Biochemist: The target is a Dabb family protein from an unclassified Vibrio: MIRHLMLVEMKPEATTNEIEIAKQAFIDIPTKIAGIEAVEWGTNNSPEGKNKAYDLAIVMTFTDDSARNIYLTHREHDALKVHFKKIIQDIVVLDYTVY

The starting binder is this nanobody: QVQLQESGGGLVQAGGSLRLSCAASGRTSSILLMGWFRQAPGKEREFVAAVRWRSGITYNADSVKGRFTISRDNAKNTVSLQMNSLKPEDTAVYYCAAALITPDGYSGFTYWGQGTQVTVSS

In silico complex, binder last:
Amino acid sequence: MIRHLMLVEMKPEATTNEIEIAKQAFIDIPTKIAGIEAVEWGTNNSPEGKNKAYDLAIVMTFTDDSARNIYLTHREHDALKVHFKKIIQDIVVLDYTVY
Amino acid sequence: QVQLQESGGGLVQAGGSLRLSCAASGRTSSILLMGWFRQAPGKEREFVAAVRWRSGITYNADSVKGRFTISRDNAKNTVSLQMNSLKPEDTAVYYCAAALITPDGYSGFTYWGQGTQVTVSS
Repeated sequence: MIRHLMLVEMKPEATTNEIEIAKQAFIDIPTKIAGIEAVEWGTNNSPEGKNKAYDLAIVMTFTDDSARNIYLTHREHDALKVHFKKIIQDIVVLDYTVY
Repeated sequence: QVQLQESGGGLVQAGGSLRLSCAASGRTSSILLMGWFRQAPGKEREFVAAVRWRSGITYNADSVKGRFTISRDNAKNTVSLQMNSLKPEDTAVYYCAAALITPDGYSGFTYWGQGTQVTVSS
């Protein structure tokens, strides 16, 4: 399996509505693209204070490399990005294999 | 549960300066961001500047970069906006705002002050 980890600094001006629309787009994407095993969306609650400006984590789990590559080039991923780009100030992406 | 009180608005000539201040009270422990928005007559409220409460990282709208500086004083629970090189188009009601982050999530700026008028004459 492939984990697709996104640590997101949200735009300070992102509205409640923009955040909720982006969140719902991520939650719904497994119904639109095959090979997505899970999607997680969470705000930082670590008390250590080591998250810098990245207060949002999004984690997607794909069946394999092929499923991830299909997602990244899919029309529905392009549609999701329209909403996601409205709330992103900066993003760090790290993918890894889960055996 | 957070109350915000602005001060420092007024009338100033173009090219002049003003300093706005905002005091936060109530349950301030969950504040992630403090910021300033403005609304000119007949326009939508727009973002001006924000500061991350713990780290001090700042954000500015493109229209005010290099002219406005946001700062915070965590001990006094205050945020300030230094406005330099003011232009007539900066005329607006300026609102202090707070965004909280809690274990239940984050919804952006949800607490607002009453606003303070800034008028820049040509």

How does it sit?

Structural biologist: Each effect I describe rests on how a structure prediction model rates the interface, so structures and outcomes alike are computed, not measured. Numbering is sequential along each chain, not by an antibody scheme.

The binder's Leu33, Phe47, Tyr59 and Phe109 gather around Pro12 in a target loop. Its Leu32, Arg52 and Ile101 meet Asp55 on a target strand, while its Tyr106 and Ser107 reach the target's helical Ile19 and Thr16.

Biochemist: What happens with L32Y in CDR1 and T110Q in CDR3?

Structural biologist: That mutant comes out far behind in the prediction. Tyr32 lies against target Asp55 as leucine does, and Gln110 adds a hydrogen bond to target Thr16, but binder Ser107 and Phe109 lose their packing. Neither edit can be blamed alone.

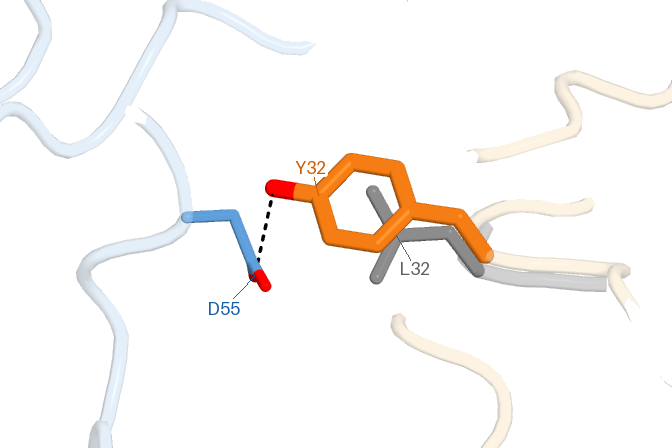
L32Y beside target Asp55, with the old side chain gray, the new one orange and the target's residues blue. Each close-up shows one of several predicted models, with close polar atoms joined by dashes; the description keeps to bonds found in a majority of the models.

Biochemist: And G105Q with T110N, both in CDR3?

Structural biologist: A predicted loss. Gln105 only grazes target Glu20 and Thr43, Asn110 gives up threonine's faint touch on target Thr16, and binder Ile101 leaves target Asp55. The new amides seem to offer little in return.

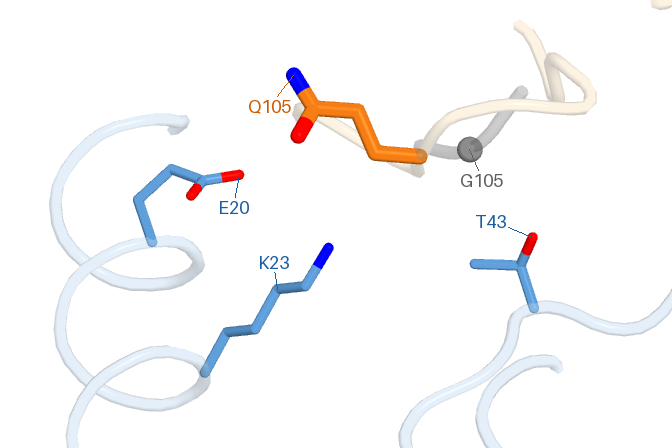
G105Q with target Glu20, Lys23 and Thr43.

Biochemist: What about R52N in CDR2?

Structural biologist: It is predicted to be harmless, but no improvement. Arginine's salt bridge to target Asp55 and contact with target Ala53 disappear, while binder Thr102 gains a backbone hydrogen bond to target Thr43. The salt bridge appears dispensable.

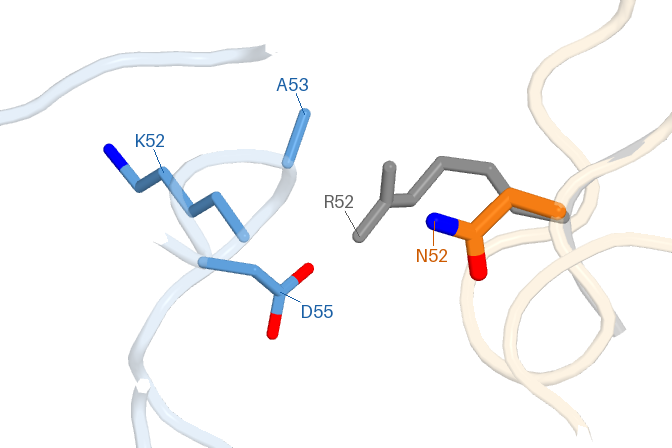
R52N with target Lys52, Ala53 and Asp55.

Biochemist: How does G105N fare?

Structural biologist: It comes out about level in the prediction. Where glycine brushes target Thr43, Asn105 makes a backbone hydrogen bond, without evident benefit. The starting design remains the incumbent.

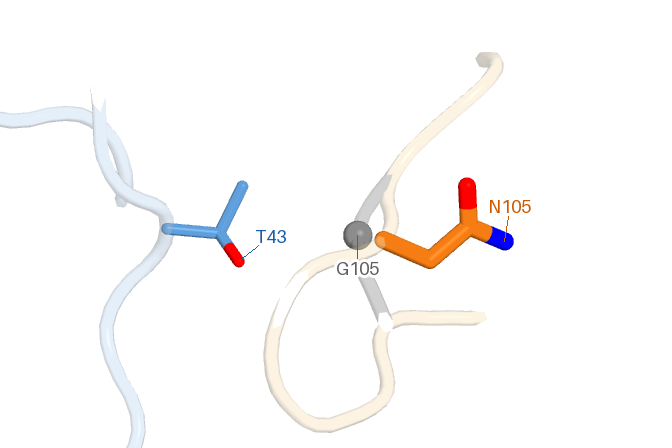
G105N beside target Thr43.

Biochemist: And Y106V in CDR3?

Structural biologist: That is expected to reduce affinity. Valine keeps target Met10 and meets Thr43, but loses tyrosine's contact with Ile19, probably for lack of reach. Neighboring Ser107 also loses its backbone hydrogen bond to target Thr16.

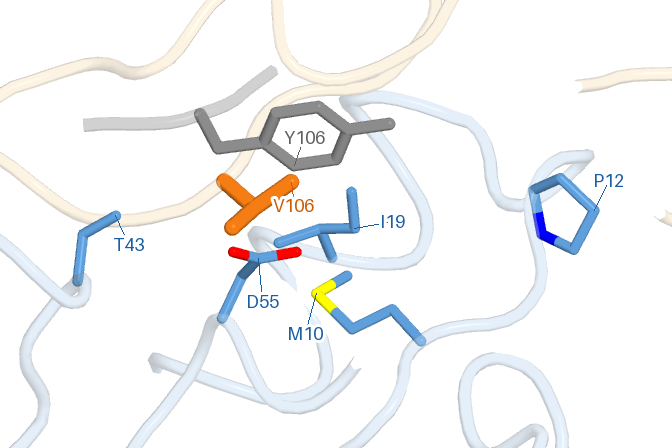
Y106V with target Met10, Ile19 and Thr43.

Biochemist: Next door, what does S107Y do?

Structural biologist: It gives a predicted gain and becomes the incumbent. Tyr107 retains serine's backbone hydrogen bond and packing with target Thr16, and also reaches Glu20. The ring plausibly covers more of that helix.

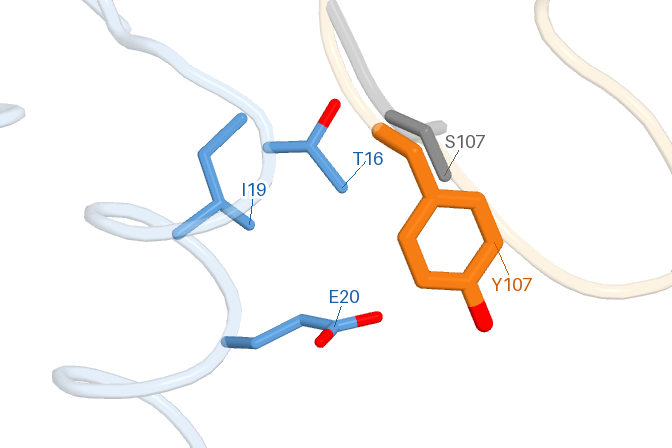
S107Y with target Thr16, Ile19 and Glu20.

Biochemist: With Tyr107 carried forward, what about I101Y in CDR3?

Structural biologist: A much poorer predicted binder. Ile101 rests against target Thr43, whereas the mutant cannot be placed reliably. The ring may be too bulky, though there are no new contacts to confirm that.

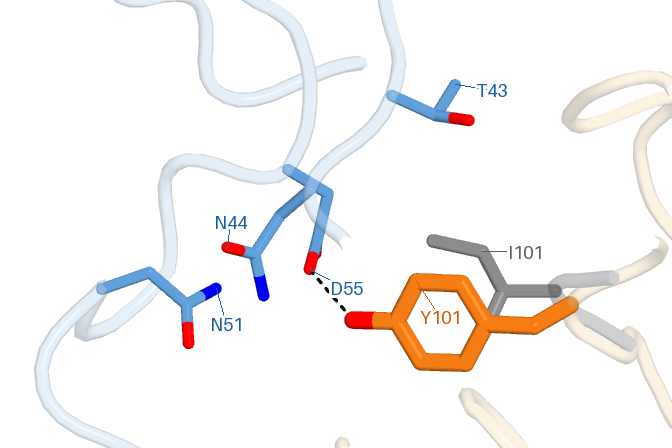
I101Y with target Thr43, Asn44, Asn51 and Asp55.

Biochemist: And L33Y in CDR1 together with R52N?

Structural biologist: The pair comes out far ahead in the prediction, and both edits join the incumbent. Tyr33 keeps leucine's packing against target Pro12 and adds a hydrogen bond to the backbone of target Met10. Asn52 replaces the salt bridge to target Asp55 with a hydrogen bond, and binder Ile57 takes over the contact with target Ala53.

Tyrosine suits such a spot, since rings stack well on proline and a hydroxyl can bond to exposed backbone. R52N alone is neutral in the starting design, which hints at Tyr33, but L33Y is not isolated and the two may cooperate.

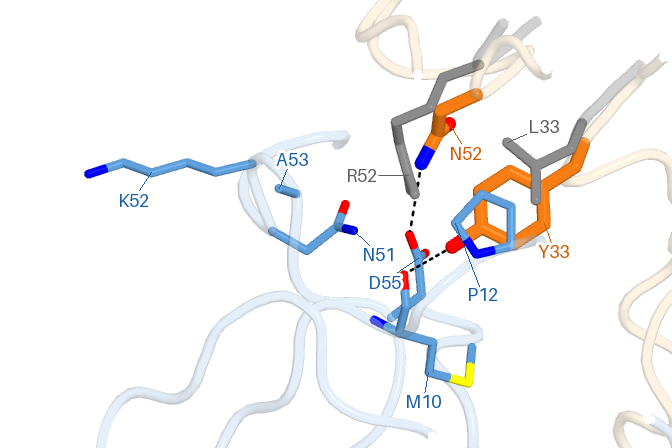
L33Y and R52N with target Met10, Pro12, Ala53 and Asp55.

Biochemist: From there, what about Y59Q in CDR2 with G108A in CDR3?

Structural biologist: A large predicted loss, with no trustworthy arrangement of the complex. In the incumbent, Tyr59 contacts target Glu9, Pro12 and Gln89, and Gly108 skims target Ala14 and Ile19. Removing the ring, crowding the glycine's position, or both could be responsible.

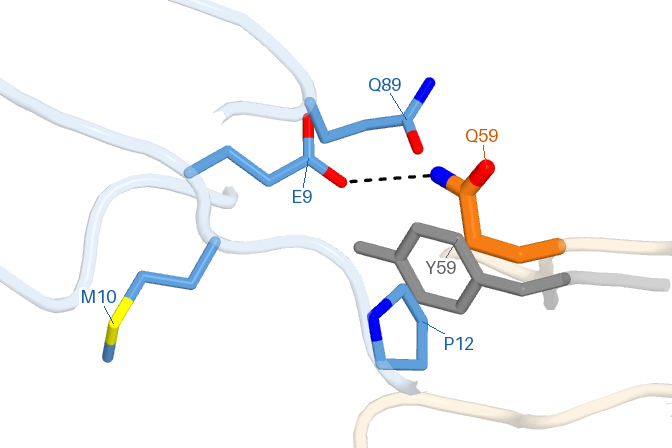
Y59Q with target Glu9, Met10, Pro12 and Gln89.

Biochemist: What does Y107T do?

Structural biologist: It is expected to reduce affinity sharply. The backbone hydrogen bond to target Thr16 survives, but packing there goes, and binder Tyr106 loses a contact it has with target Thr43 in the incumbent. This suggests that the ring matters beyond the backbone bond.

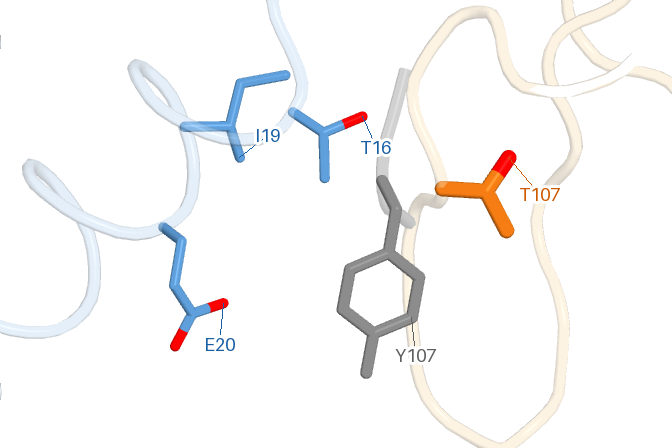
Y107T with target Thr16, Ile19 and Glu20.

Biochemist: And Y106W?

Structural biologist: It falls far behind in the prediction. Tryptophan keeps target Met10 and Ile19 and adds Ala14 and Ile87, but loses Thr43. Perhaps the larger ring fits differently, though the contacts hardly explain so large a drop.

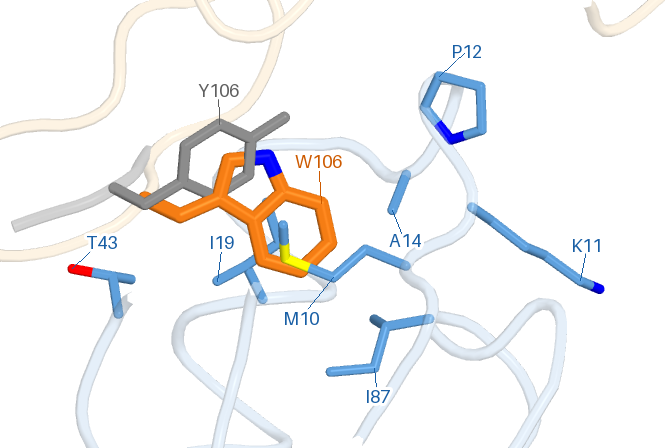
Y106W with target Met10, Ala14, Ile19, Thr43 and Ile87.

Biochemist: How about T110I?

Structural biologist: It is predicted to be very harmful. Threonine only brushes target Thr16, and isoleucine makes no lasting contact. However, binder Tyr106 and Tyr107 lose their packing against target Thr43 and Thr16 respectively, so Thr110 may help shape CDR3.

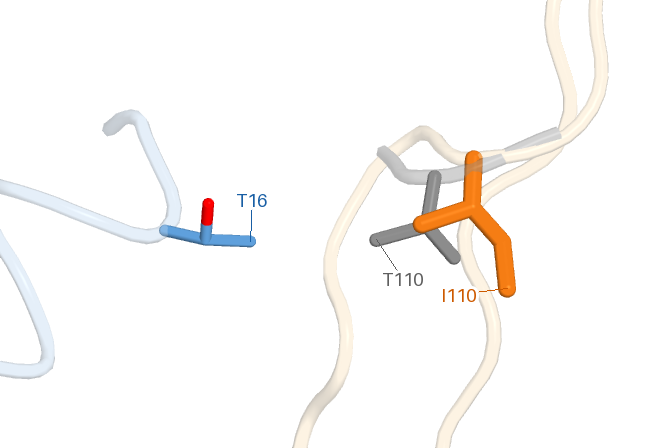
T110I beside target Thr16.

Biochemist: What of A50P in CDR2 with Y106R?

Structural biologist: That mutant is a far poorer predicted binder, and its placement is uncertain. The incumbent's Ala50 sits against target Pro12, and its Tyr106 against target Met10, Ile19 and Thr43. Proline might distort the binder's backbone, and arginine brings charge to a largely nonpolar patch, but their effects can't be separated.

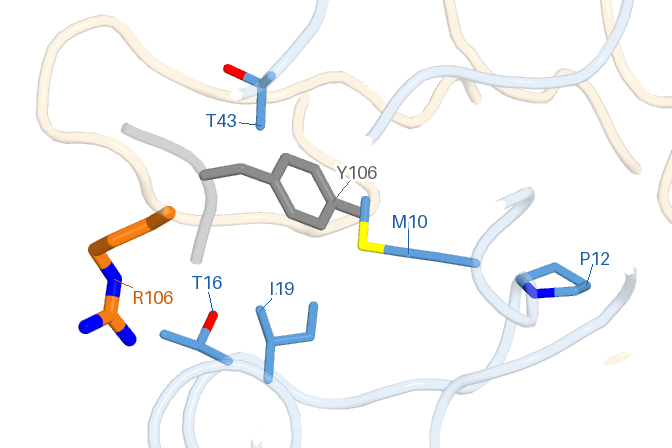
Y106R with target Met10, Ile19 and Thr43.

Biochemist: And L32S?

Structural biologist: A large predicted loss. Serine trades leucine's packing against target Asp55 for a hydrogen bond, while binder Asn52 loses its own bond to that aspartate, and binder Ile57 leaves target Ala53. New contacts, including a bond from binder Tyr33 to target Glu9, apparently don't compensate.

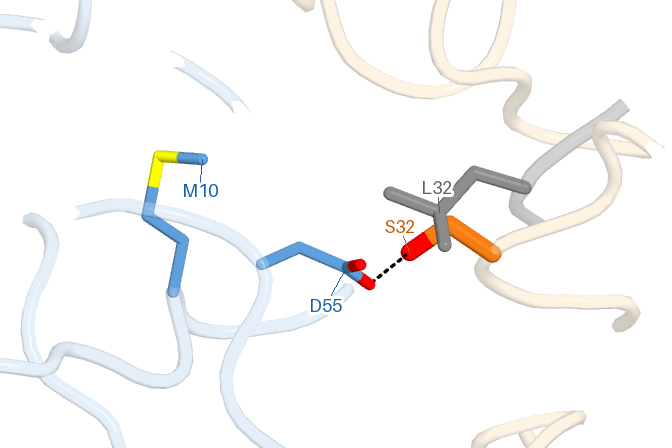
L32S with target Met10 and Asp55.

Biochemist: What happens with Y59F?

Structural biologist: Predicted affinity drops steeply. Phenylalanine still lies against target Pro12 and Gln89, but loses both the hydrogen bond and the packing with Glu9. Binder Asn52, Ile57 and Tyr106 lose contacts too, so the hydroxyl may help align the wider interface.

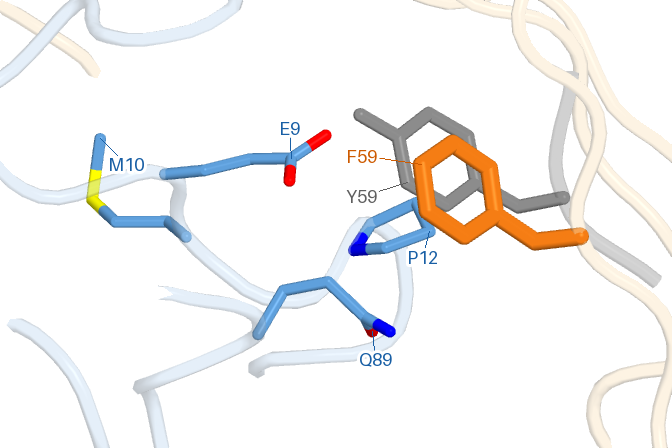
Y59F with target Glu9, Met10, Pro12 and Gln89.

Biochemist: And A50M?

Structural biologist: It comes out far behind in the prediction, with no dependable binding position. Alanine's methyl group meets target Pro12, already surrounded by binder rings, so there is probably little room for methionine.

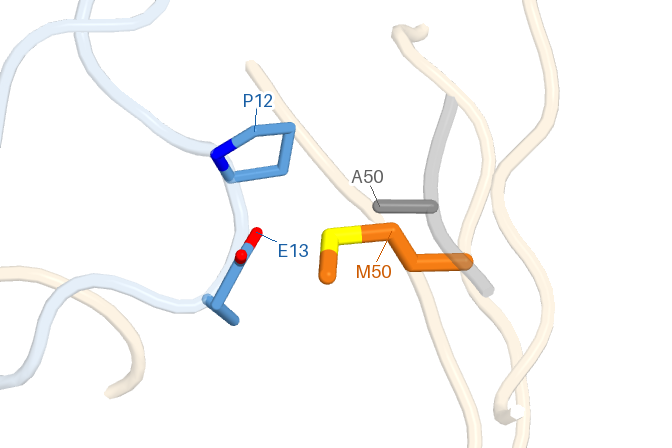
A50M with target Pro12 and Glu13.

Biochemist: What does L32Y do on its own?

Structural biologist: It is predicted to be very harmful. Leucine fits against target Asp55, whereas tyrosine leaves the complex without a convincing geometry. Taken with the serine mutant, this suggests a preference for a medium-sized nonpolar side chain.

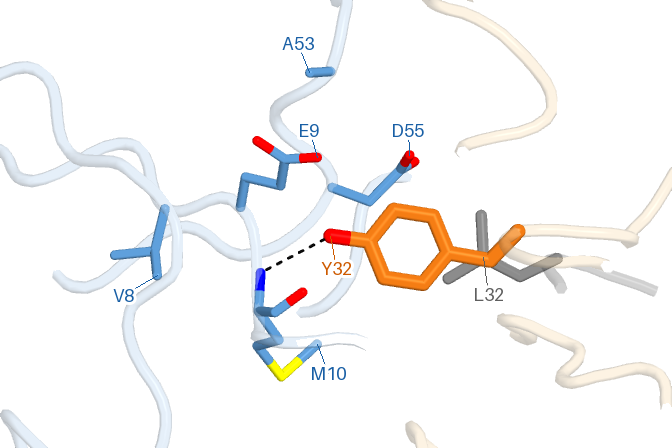
L32Y with target Val8, Glu9, Met10, Ala53 and Asp55.

Biochemist: And L32Y combined with I101Y?

Structural biologist: Again a large predicted loss. Rings replace the aliphatic side chains that meet target Asp55 and Thr43, and no reliable complex emerges. Each edit is unfavorable separately, and neither rescues the other.

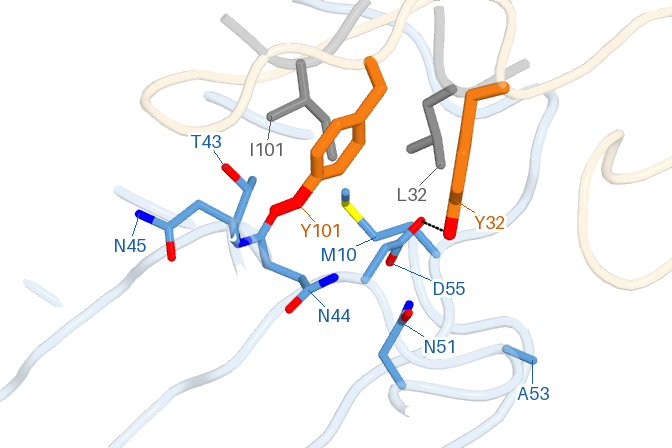
L32Y and I101Y with target Met10, Thr43, Ala53 and Asp55.

Biochemist: Which design is best overall?

Structural biologist: The incumbent carrying L33Y, R52N and S107Y, a far better predicted binder than the start, with a confidently modelled interface: QVQLQESGGGLVQAGGSLRLSCAASGRTSSILYMGWFRQAPGKEREFVAAVNWRSGITYNADSVKGRFTISRDNAKNTVSLQMNSLKPEDTAVYYCAAALITPDGYYGFTYWGQGTQVTVSS

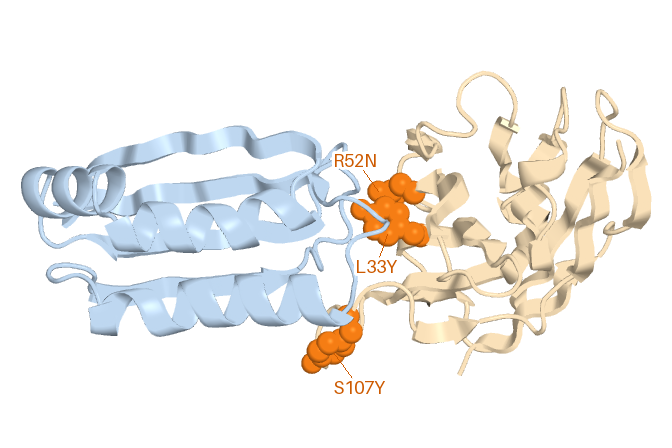
The final complex, with the target pale blue, the binder pale orange and the side chains that differ from the start as orange spheres.

Biochemist: So what does this target want from a binder?

Structural biologist: The predictions favor aromatic rings around target Pro12, supplied by binder Tyr33, Tyr59 and Phe109, with a small Ala50 among them. Both tyrosines also make hydrogen bonds, Tyr33 to the target's Met10 backbone and Tyr59 to its Glu9. In CDR3, they favor tyrosine at 106 over target Met10, Ile19 and Thr43, tyrosine at 107 against target Thr16, and isoleucine at 101 beside target Thr43. At target Asp55, they favor packing from binder Leu32 and, with Tyr33 present, a neutral hydrogen bond from Asn52, with no need for a salt bridge.

They argue against extra bulk at binder positions 32, 50 and 101, against resizing Tyr106 or removing Tyr59's hydroxyl, and against treating Thr110 as free to change because it scarcely meets the target. An added hydrogen bond is no guarantee of a predicted gain, especially when existing packing is lost along with it.